# Antibody contacts with ferrous iron transport protein A

The target is ferrous iron transport protein A from Bacillota bacterium: MPLPFAPIGKQLRIVKIRGEEKNNKHLAALGLVPGESILLMSEQNGAVVINVKESRLGLDRAVSMGIEVVVIA

The starting antibody Fv, numbered sequentially along each of VH and VL, is: VH: QVQLVESGGGVVQPGRSLRLSCAASGFTVSSYRMHWVRQAPGKGLEWVAVISYKQSLQYYADSVKGRFTISRDNSKNTLYLQMNSLRAEDTAVYYCARGYIDGGIRLTPFDIWGQGTMVTVSS VL: DIQMTQSPSTLSASVGDRVTITCRASQSIYTELAWYQQKPGKAPKLLIYKSSSLFSGVPLRFSGSGSGTEFTLTISSLQPDDFATYYCQQYNGILTFGQGTKVEIK

Modelled complex:
Amino acid sequence: MPLPFAPIGKQLRIVKIRGEEKNNKHLAALGLVPGESILLMSEQNGAVVINVKESRLGLDRAVSMGIEVVVIA
Amino acid sequence: QVQLVESGGGVVQPGRSLRLSCAASGFTVSSYRMHWVRQAPGKGLEWVAVISYKQSLQYYADSVKGRFTISRDNSKNTLYLQMNSLRAEDTAVYYCARGYIDGGIRLTPFDIWGQGTMVTVSS
Amino acid sequence: DIQMTQSPSTLSASVGDRVTITCRASQSIYTELAWYQQKPGKAPKLLIYKSSSLFSGVPLRFSGSGSGTEFTLTISSLQPDDFATYYCQQYNGILTFGQGTKVEIK
């Protein structure tokens, strides 16, 4: 499911990242790659706040809708 | 009391367009995730699209992406599916469905379904 | 995408029989699985969500179990109203359904 549709507070795993190669490289530099575990902290109109590793990150709607996740816990 | 009623199905030629409507009563559509699900004759169920509650985020199955648009009109409490560039494989009964909320937690399974409207795409 | 495979595709049974339907996911879906009942010409009805939670108004003879990749719907004593097609649905990723299991009169 796209990240904004995922349950808040559940452990998630990234399964696919869609979008422009330039943006995907930026996300990879921040640790957002397929296989990575993340936590969805909040969501408003597609904009999200997540925890990845020990960092809190804000993603806009265009980016978050391109991140496909599954619940793992 | 809670009800979904689809309309707008029919027989159309390939390449044409149709707009389906789903009128809701007994609840406010903008408070729920709303979905379209289709079922080809004699086949299983296929999820088509979702529109999020309040913040009109949309997401589509790959088979319809770029051709179908899900929307809603809050003043009419009605969900829509605009279907463009129709193909024979789009032939199905189309259901609208409501995403379940259990104790304030939004789940994805569908607790309310409409009766369905038939779309036939043939030459 | 997460593929859901139901087994069996068709099941013949008599009133009073214990019926078991299995649903297998191509990858772990945790407990994010629902079961639906559908009769000819009608929309599906939700029976079970989160693998084992009984939806409101569903008879107690219906139960669900499983986690990860293997899930089961059980009807403890089949009733005339239970002859229908049953679908599992995962909602851990992009929504997908099993192909259905038709339960018919023996």
């Amino acid at each position: 499911m796209p990240l904004p549709f995922a349950p808040i507070g559940k452990q998630l795993r990234i399964v696919k990242i869609r979008g422009e190669e330039k943006n995907n490289k930026h996300l990879a530099a921040l640790g957002l790659v397929p296989g990575e575990s993340i936590l969805l902290m909040s969501e408003q109109n597609g904009a999200v706040v997540i925890n990845v590793k020990e960092s809190r990150l804000g993603l806009d709607r265009a980016v978050s809708m391109g991140i496909e996740v599954v619940v793992i816990a | 009391q809670v009800q979904l009623v689809e309309s707008g199905g029919g027989v159309v030629q390939p390449g044409r367009s149709l707009r389906l409507s789903c009128a809701a009563s007994g609840f406010t559509v903008s408070s729920y995730r709303m979905h379209w699900v289709r079922q080809a004759p004699g086949k299983g169920l296929e999820w088509v699209a979702v529109i999020s509650y309040k913040q009109s985020l949309q997401y589509y199955a790959d088979s319809v992406k770029g051709r179908f648009t899900i929307s809603r009109d809050n003043s009419k409490n009605t969900l829509y599916l605009q279907m463009n560039s129709l193909r024979a494989e789009d032939t199905a009964v189309y259901y609208c469905a409501r995403g379940y909320i259990d104790g304030g937690i939004r789940l994805t399974p569908f607790d309310i379904w409409g009766q369905g409207t038939m779309v036939t795409v043939s030459s | 995408d997460i593929q859901m495979t139901q087994s069996p595709s068709t099941l013949s049974a008599s009133v009073g029989d214990r019926v078991t339907i299995t649903c297998r996911a191509s990858q772990s879906i945790y407990t994010e699985l629902a079961w639906y009942q559908q009769k000819p010409g009608k929309a599906p009805k939700l029976l079970i969500y989160k693998s084992s939670s009984l939806f409101s108004g569903v008879p107690l003879r219906f139960s669900g179990s499983g986690s990860g990749t293997e899930f089961t719907l059980t009807i403890s004593s089949l009733q005339p109203d239970d002859f229908a097609t049953y679908y599992c649905q995962q909602y851990n990723g992009i929504l997908t359904f099993g192909q259905g299991t038709k339960v018919e009169i023996k």

All structures here, and all verdicts on whether a substitution helps, harms or preserves binding, come from computation rather than measurement.

## Around target Phe5 and Met1

The first mutant combines VH R33H with VL L95P. Arg33, in CDR-H1, lies against target Phe5 and hydrogen-bonds to its backbone, while Leu95, in CDR-L3, has no steady contact. The pair scores above the starting antibody and becomes the working design. His33 keeps the packing without the hydrogen bond, Pro95 makes no lasting contact, and VH Tyr59 leaves Phe5. A compact ring may suit the phenyl group, but neither substitution can be credited alone.

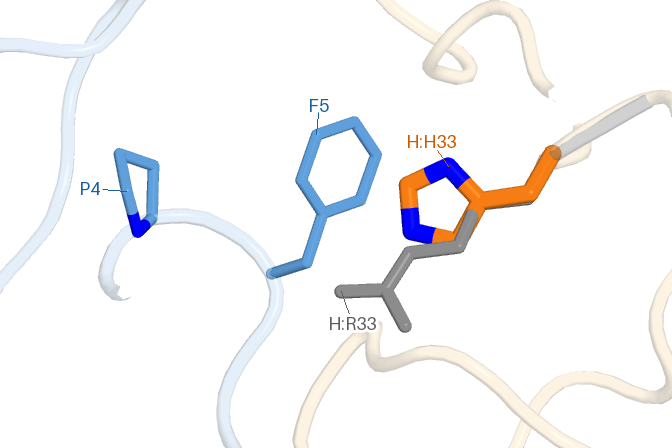
VH R33H beside target Pro4 and Phe5, with the old side chain gray, the new one orange and target residues blue. Here and below, any dashes link polar atoms that lie close in one sampled model; only those that persist from model to model count as bonds in the text.

VH T108N alters a CDR-H3 threonine with no regular target contact. This mutant is predicted to bind better and is kept. Asn108 only brushes target Met1, so the benefit may be indirect: VL Ile94 now packs on Met1 and VL Tyr30 on target Val71. VH Lys65 also moves away from the like-charged target Arg18, although VH Tyr59 loses a hydrogen bond to target Glu68.

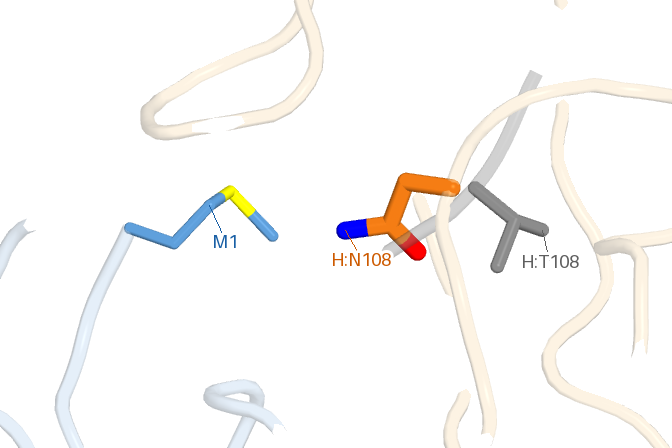
VH T108N near target Met1.

Next, VH L57S accompanies VL P95D. Leu57, in CDR-H2, rests among target Pro4, Phe5, Gly46, Arg61 and Met65, and Pro95 grazes target Met1. The mutant scores below the working design. Ser57 hydrogen-bonds to Arg61 but packs only on Phe5, and both Asp95 and VL Ile94 lose touch with Met1. One polar bond probably cannot repay so much nonpolar contact, though either substitution could be responsible.

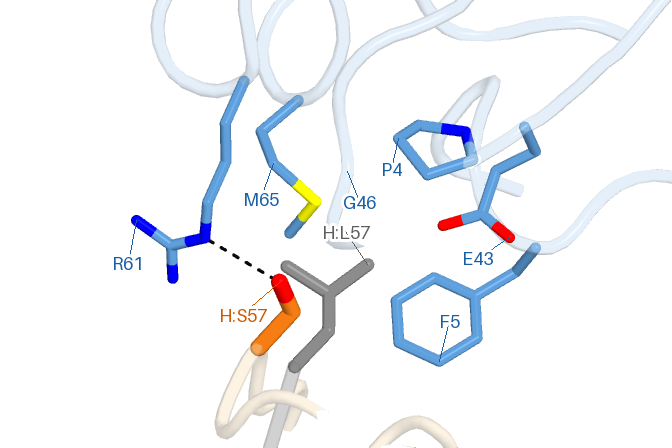
VH L57S among target Pro4, Phe5, Gly46, Arg61 and Met65.

## The CDR-L3 and CDR-H3 loops

VL N92S replaces an asparagine that lies against target Val70 and Val71 and hydrogen-bonds to the Val71 backbone. Expected to be a stronger binder, this mutant becomes the working design. Ser92 keeps a bond to that backbone and adds another from its own main chain, suggesting that a small residue lets the loop settle against the target strand. Elsewhere, VH Tyr59 bonds to target Arg18 and VL Pro95 packs on target Met1, though VH Lys65 is again near Arg18.

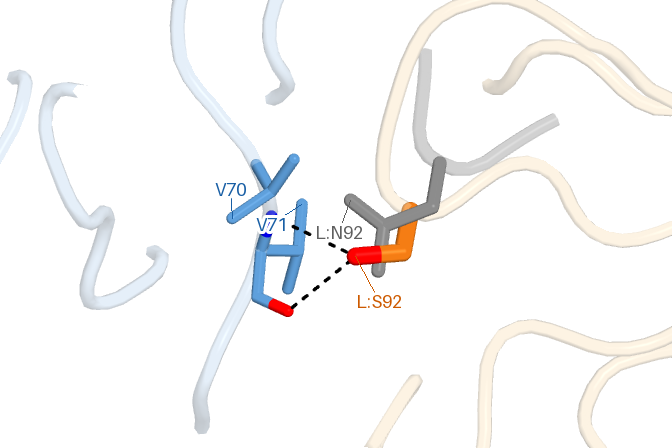
VL N92S beside target Val70 and Val71.

One position along, VL G93R replaces a glycine that lightly touches target Met1, Val69 and Val70. The mutant scores far below the working design. No reliable bound arrangement emerges, so its contacts cannot be read. Arginine may simply be too large for the space.

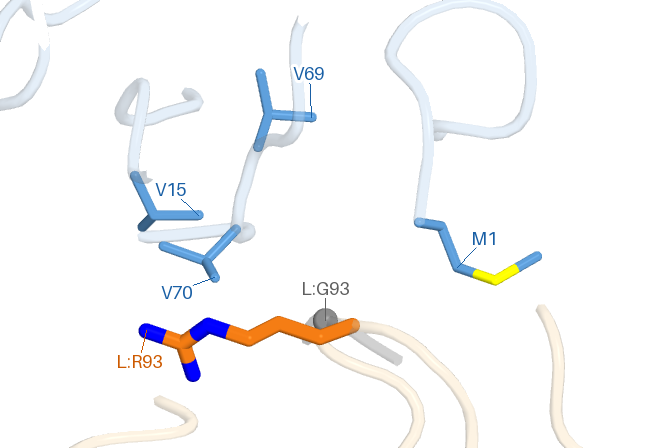
VL G93R with target Met1, Val15, Val69 and Val70.

VH Ile105, in CDR-H3, rests on target Pro7. With I105N, the antibody is predicted to bind worse. Asn105 still meets Pro7, and VH Asp62 gains a salt bridge to target Arg18, but VH Leu57 slips off target Pro4 and Met65. A polar amide is probably a poorer partner for the proline ring.

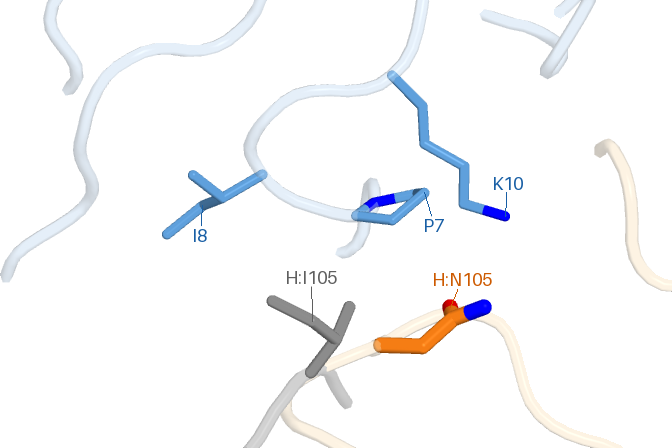
VH I105N near target Pro7, Ile8 and Lys10.

VL I94S shortens a side chain that packs on target Met1. The mutant scores about level with the working design, which retains isoleucine. Ser94 hydrogen-bonds to the Met1 backbone, apparently a fair exchange for the packing, while VH Tyr59 switches its bond from target Arg18 to Glu68.

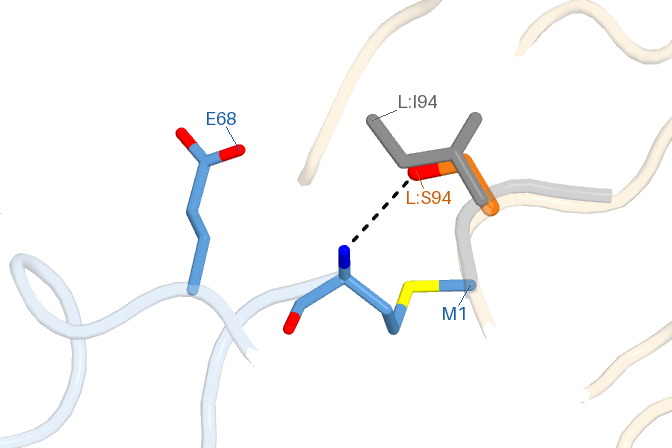
VL I94S with target Met1 and Glu68.

## CDR-H2 and the neighboring loops

VH K54G removes a CDR-H2 lysine that has no sustained contact with the target. The result scores above the working design and replaces it. Gly54 makes no contact either, but VH Tyr53 now packs on target Glu43, and VH Asn108 hydrogen-bonds to the backbone of target Phe5. Glycine's backbone freedom may help the loops seat.

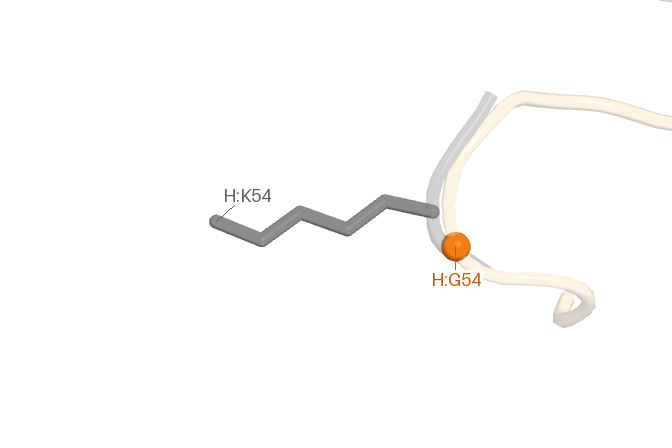
VH K54G, with no target residue close enough to be drawn.

VH Y59V and VH R106Q are tested together. Tyr59 packs on target Pro2 and bonds to target Arg18, whereas Arg106 just reaches target Pro7. This mutant is expected to be a much weaker binder. Val59 touches Pro2 and Phe5 but has no hydroxyl for Arg18, and Gln106 remains marginal. Three other VH contacts disappear: Tyr53 on target Glu43, Leu107 on Pro7, and Asn108 with the Phe5 backbone. A new salt bridge from VL Glu32 to target Lys10 evidently does not compensate.

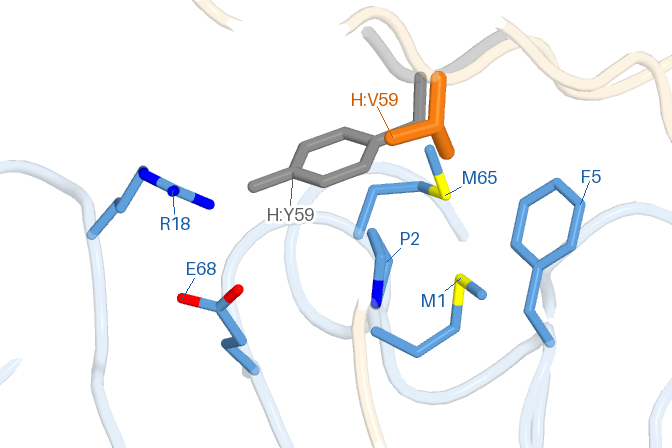
VH Y59V near target Pro2, Phe5, Arg18 and Met65.

VL G93Q puts an uncharged side chain on the glycine that skims target Met1, Val69 and Val70. Predicted binding is far worse. Gln93 packs on Val70, but VH Leu107 and Asn108 lose their holds on target Pro7 and Phe5. Since arginine also fares badly here, bulk or the loss of glycine's flexibility is a likelier cause than charge.

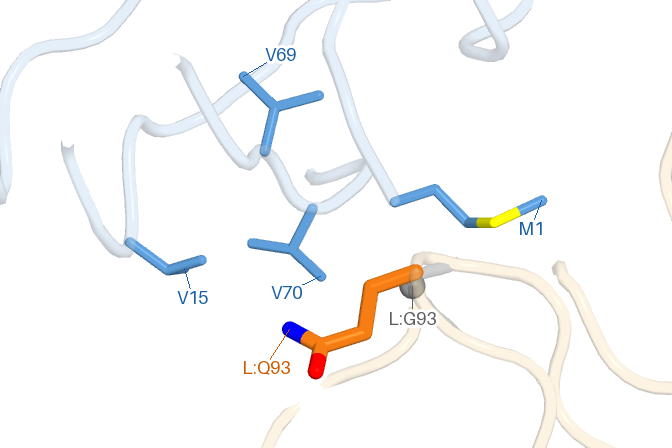
VL G93Q with target Met1, Val15, Val69 and Val70.

VH R106T changes only the arginine at the fringe of target Pro7. It scores below the working design. Thr106 touches Pro7 just as lightly, yet the same three VH contacts vanish as with Y59V and R106Q, and the same salt bridge appears. Arg106 may therefore support the shape of CDR-H3.

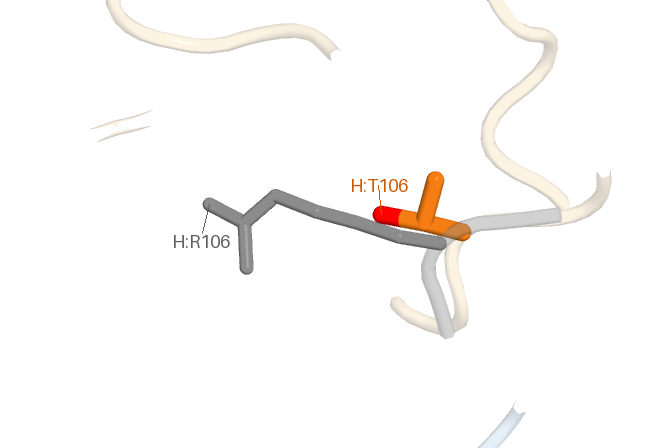
VH R106T, with no target residue near enough to be shown.

The next mutant pairs VH Y53F with VH S56Y. Tyr53 both packs on and hydrogen-bonds to target Glu43, and Ser56 grazes target Arg61. The pair is predicted to bind worse. Phe53 hardly reaches Glu43, Tyr56 settles on target Asn45, and VH Leu107 and Asn108 again lose their contacts. Removing a hydroxyl beside a carboxylate is a plausible cost, but the added bulk at 56 may also matter.

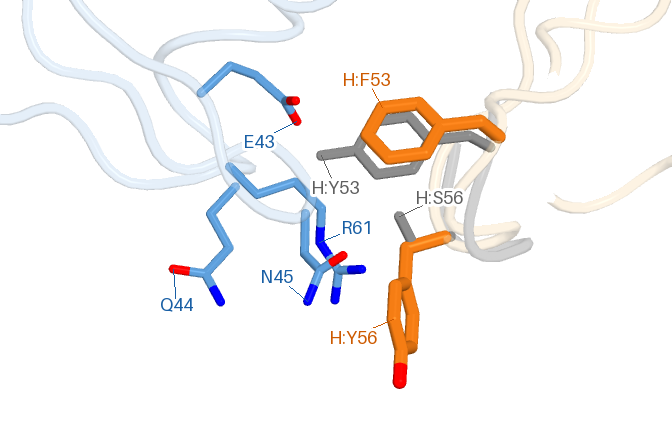
VH Y53F and S56Y near target Glu43, Gln44, Asn45 and Arg61.

## The Val71 strand and the Phe5 patch

VL S92T adds a methyl group to the serine that makes two hydrogen bonds with the backbone of target Val71. A weaker binder is expected. Thr92 keeps only the bond between main chains, perhaps because branching turns its hydroxyl away. Serine, the smallest of the three residues tried here, seems to fit best.

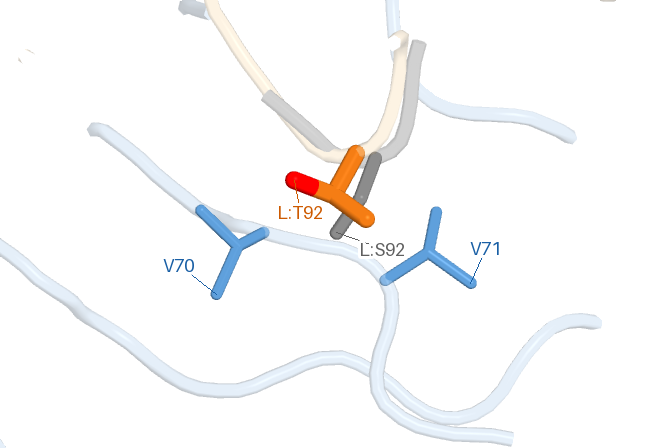
VL S92T beside target Val70 and Val71.

In CDR-L1, VL I29R replaces an isoleucine in slight contact with target Val71. The mutant scores far below the working design. Arg29 lies near target Arg13, where the positive charges probably repel. VH Tyr53 also stops packing on target Glu43, and VH Ile105 and Leu107 leave target Pro7.

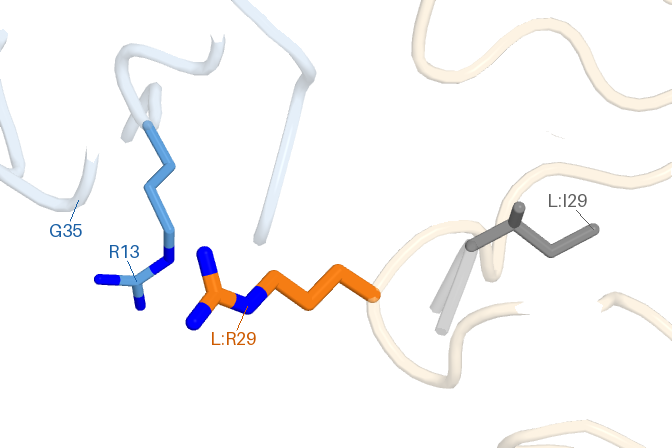
VL I29R near target Arg13 and Gly35, with the old binder laid onto the new pose.

VH L57V comes with VH Y59P. Leu57 covers target Pro4, Phe5, Arg61 and Met65, while Tyr59 engages target Pro2 and Arg18. Together they are predicted to bind much worse. The antibody shifts, Val57 reaches only Pro4 and Phe5, Pro59 meets only Phe5, and VH Tyr53 releases target Glu43. Shorter side chains and proline's backbone constraint could both contribute.

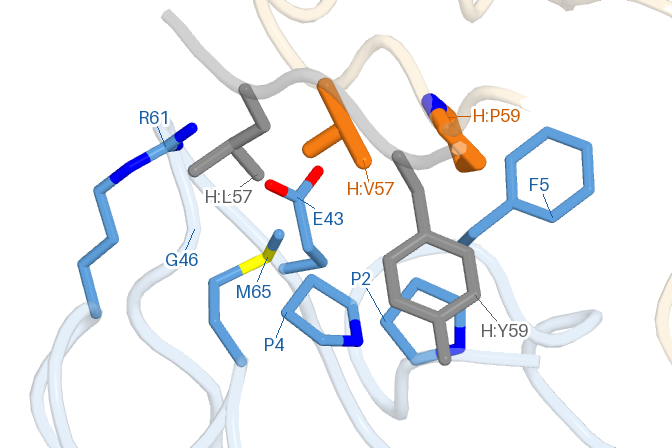
VH L57V and Y59P among target Pro2, Pro4, Phe5, Arg61 and Met65.

VL Y30F removes the hydroxyl from a ring resting on target Ile72 and Ala73. Predicted binding is essentially unchanged, and tyrosine stays. Phe30 makes the same contacts, so the ring appears to do the work.

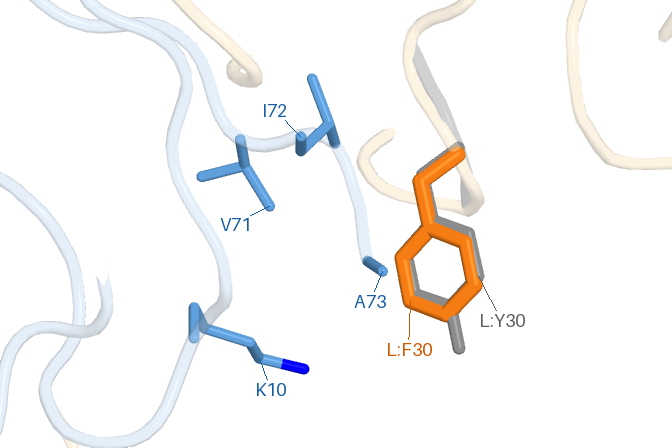
VL Y30F with target Val71, Ile72 and Ala73.

VH H33W enlarges the ring that packs on target Phe5. This mutant is expected to be a far weaker binder. Trp33 still meets Phe5, but VH Leu57 loses target Pro4 and VH Tyr53 loses target Glu43. The broad indole probably pushes CDR-H2 out of position.

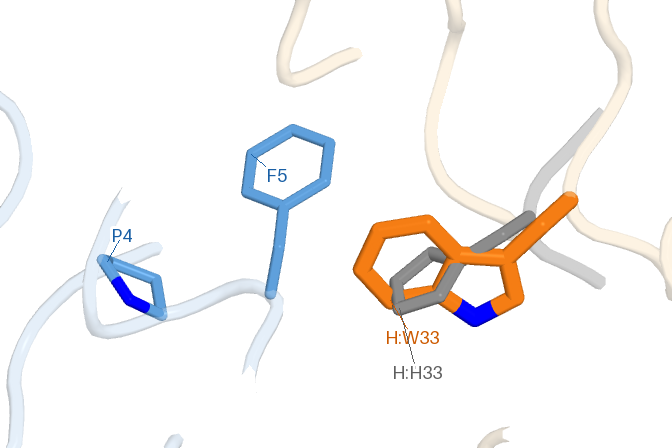
VH H33W beside target Pro4 and Phe5.

VH Q55G and VH Y100F alter residues in CDR-H2 and CDR-H3, neither in steady contact with the target. The mutant scores above the working design and is adopted. Neither new residue engages the target, though VH Leu57 gains contact with target Gly46. The contacts do not explain the result or separate the two substitutions.

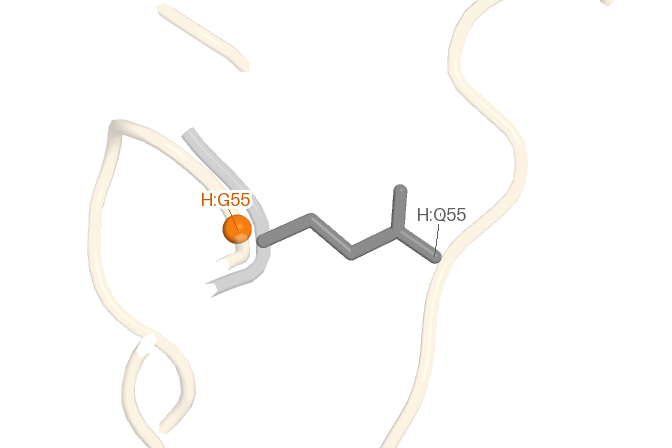
VH Q55G, with no target residue within drawing range.

## What the target favors

This last mutant is the best overall, with a confidently modelled interface and predicted binding far better than at the start. It carries VH R33H, K54G, Q55G, Y100F and T108N, and VL N92S and L95P: VH: QVQLVESGGGVVQPGRSLRLSCAASGFTVSSYHMHWVRQAPGKGLEWVAVISYGGSLQYYADSVKGRFTISRDNSKNTLYLQMNSLRAEDTAVYYCARGFIDGGIRLNPFDIWGQGTMVTVSS VL: DIQMTQSPSTLSASVGDRVTITCRASQSIYTELAWYQQKPGKAPKLLIYKSSSLFSGVPLRFSGSGSGTEFTLTISSLQPDDFATYYCQQYSGIPTFGQGTKVEIK

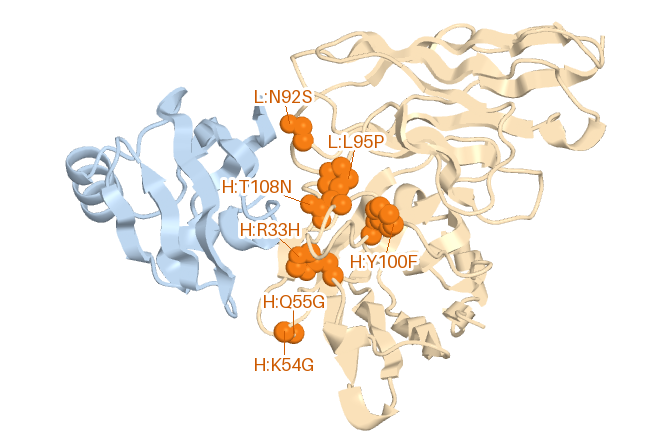
The final complex, with the target pale blue, the binder pale orange and side chains that differ from the start as orange spheres.

The predictions favor close packing around target Phe5, supplied by VH His33, Val50, Ser52 and a Leu57 long enough to reach target Arg61 and Met65. Nonpolar VH Ile105 and Leu107 suit target Pro7, and VH Tyr59 covers target Pro2. The favored polar contacts join VH Tyr53 to target Glu43, VH Asn108 to the Phe5 backbone, and a small VL Ser92 to the target Val71 backbone.

They also favor glycine at VL 93 and VH 54, and arginine at VH 106, probably for loop shape. VL 30 accepts tyrosine or phenylalanine, and VL 94 isoleucine or serine. They disfavor bulk at VH 33 or VL 93, branching at VL 92, positive charge near target Arg13, and the combinations that shorten VH 57 or 59.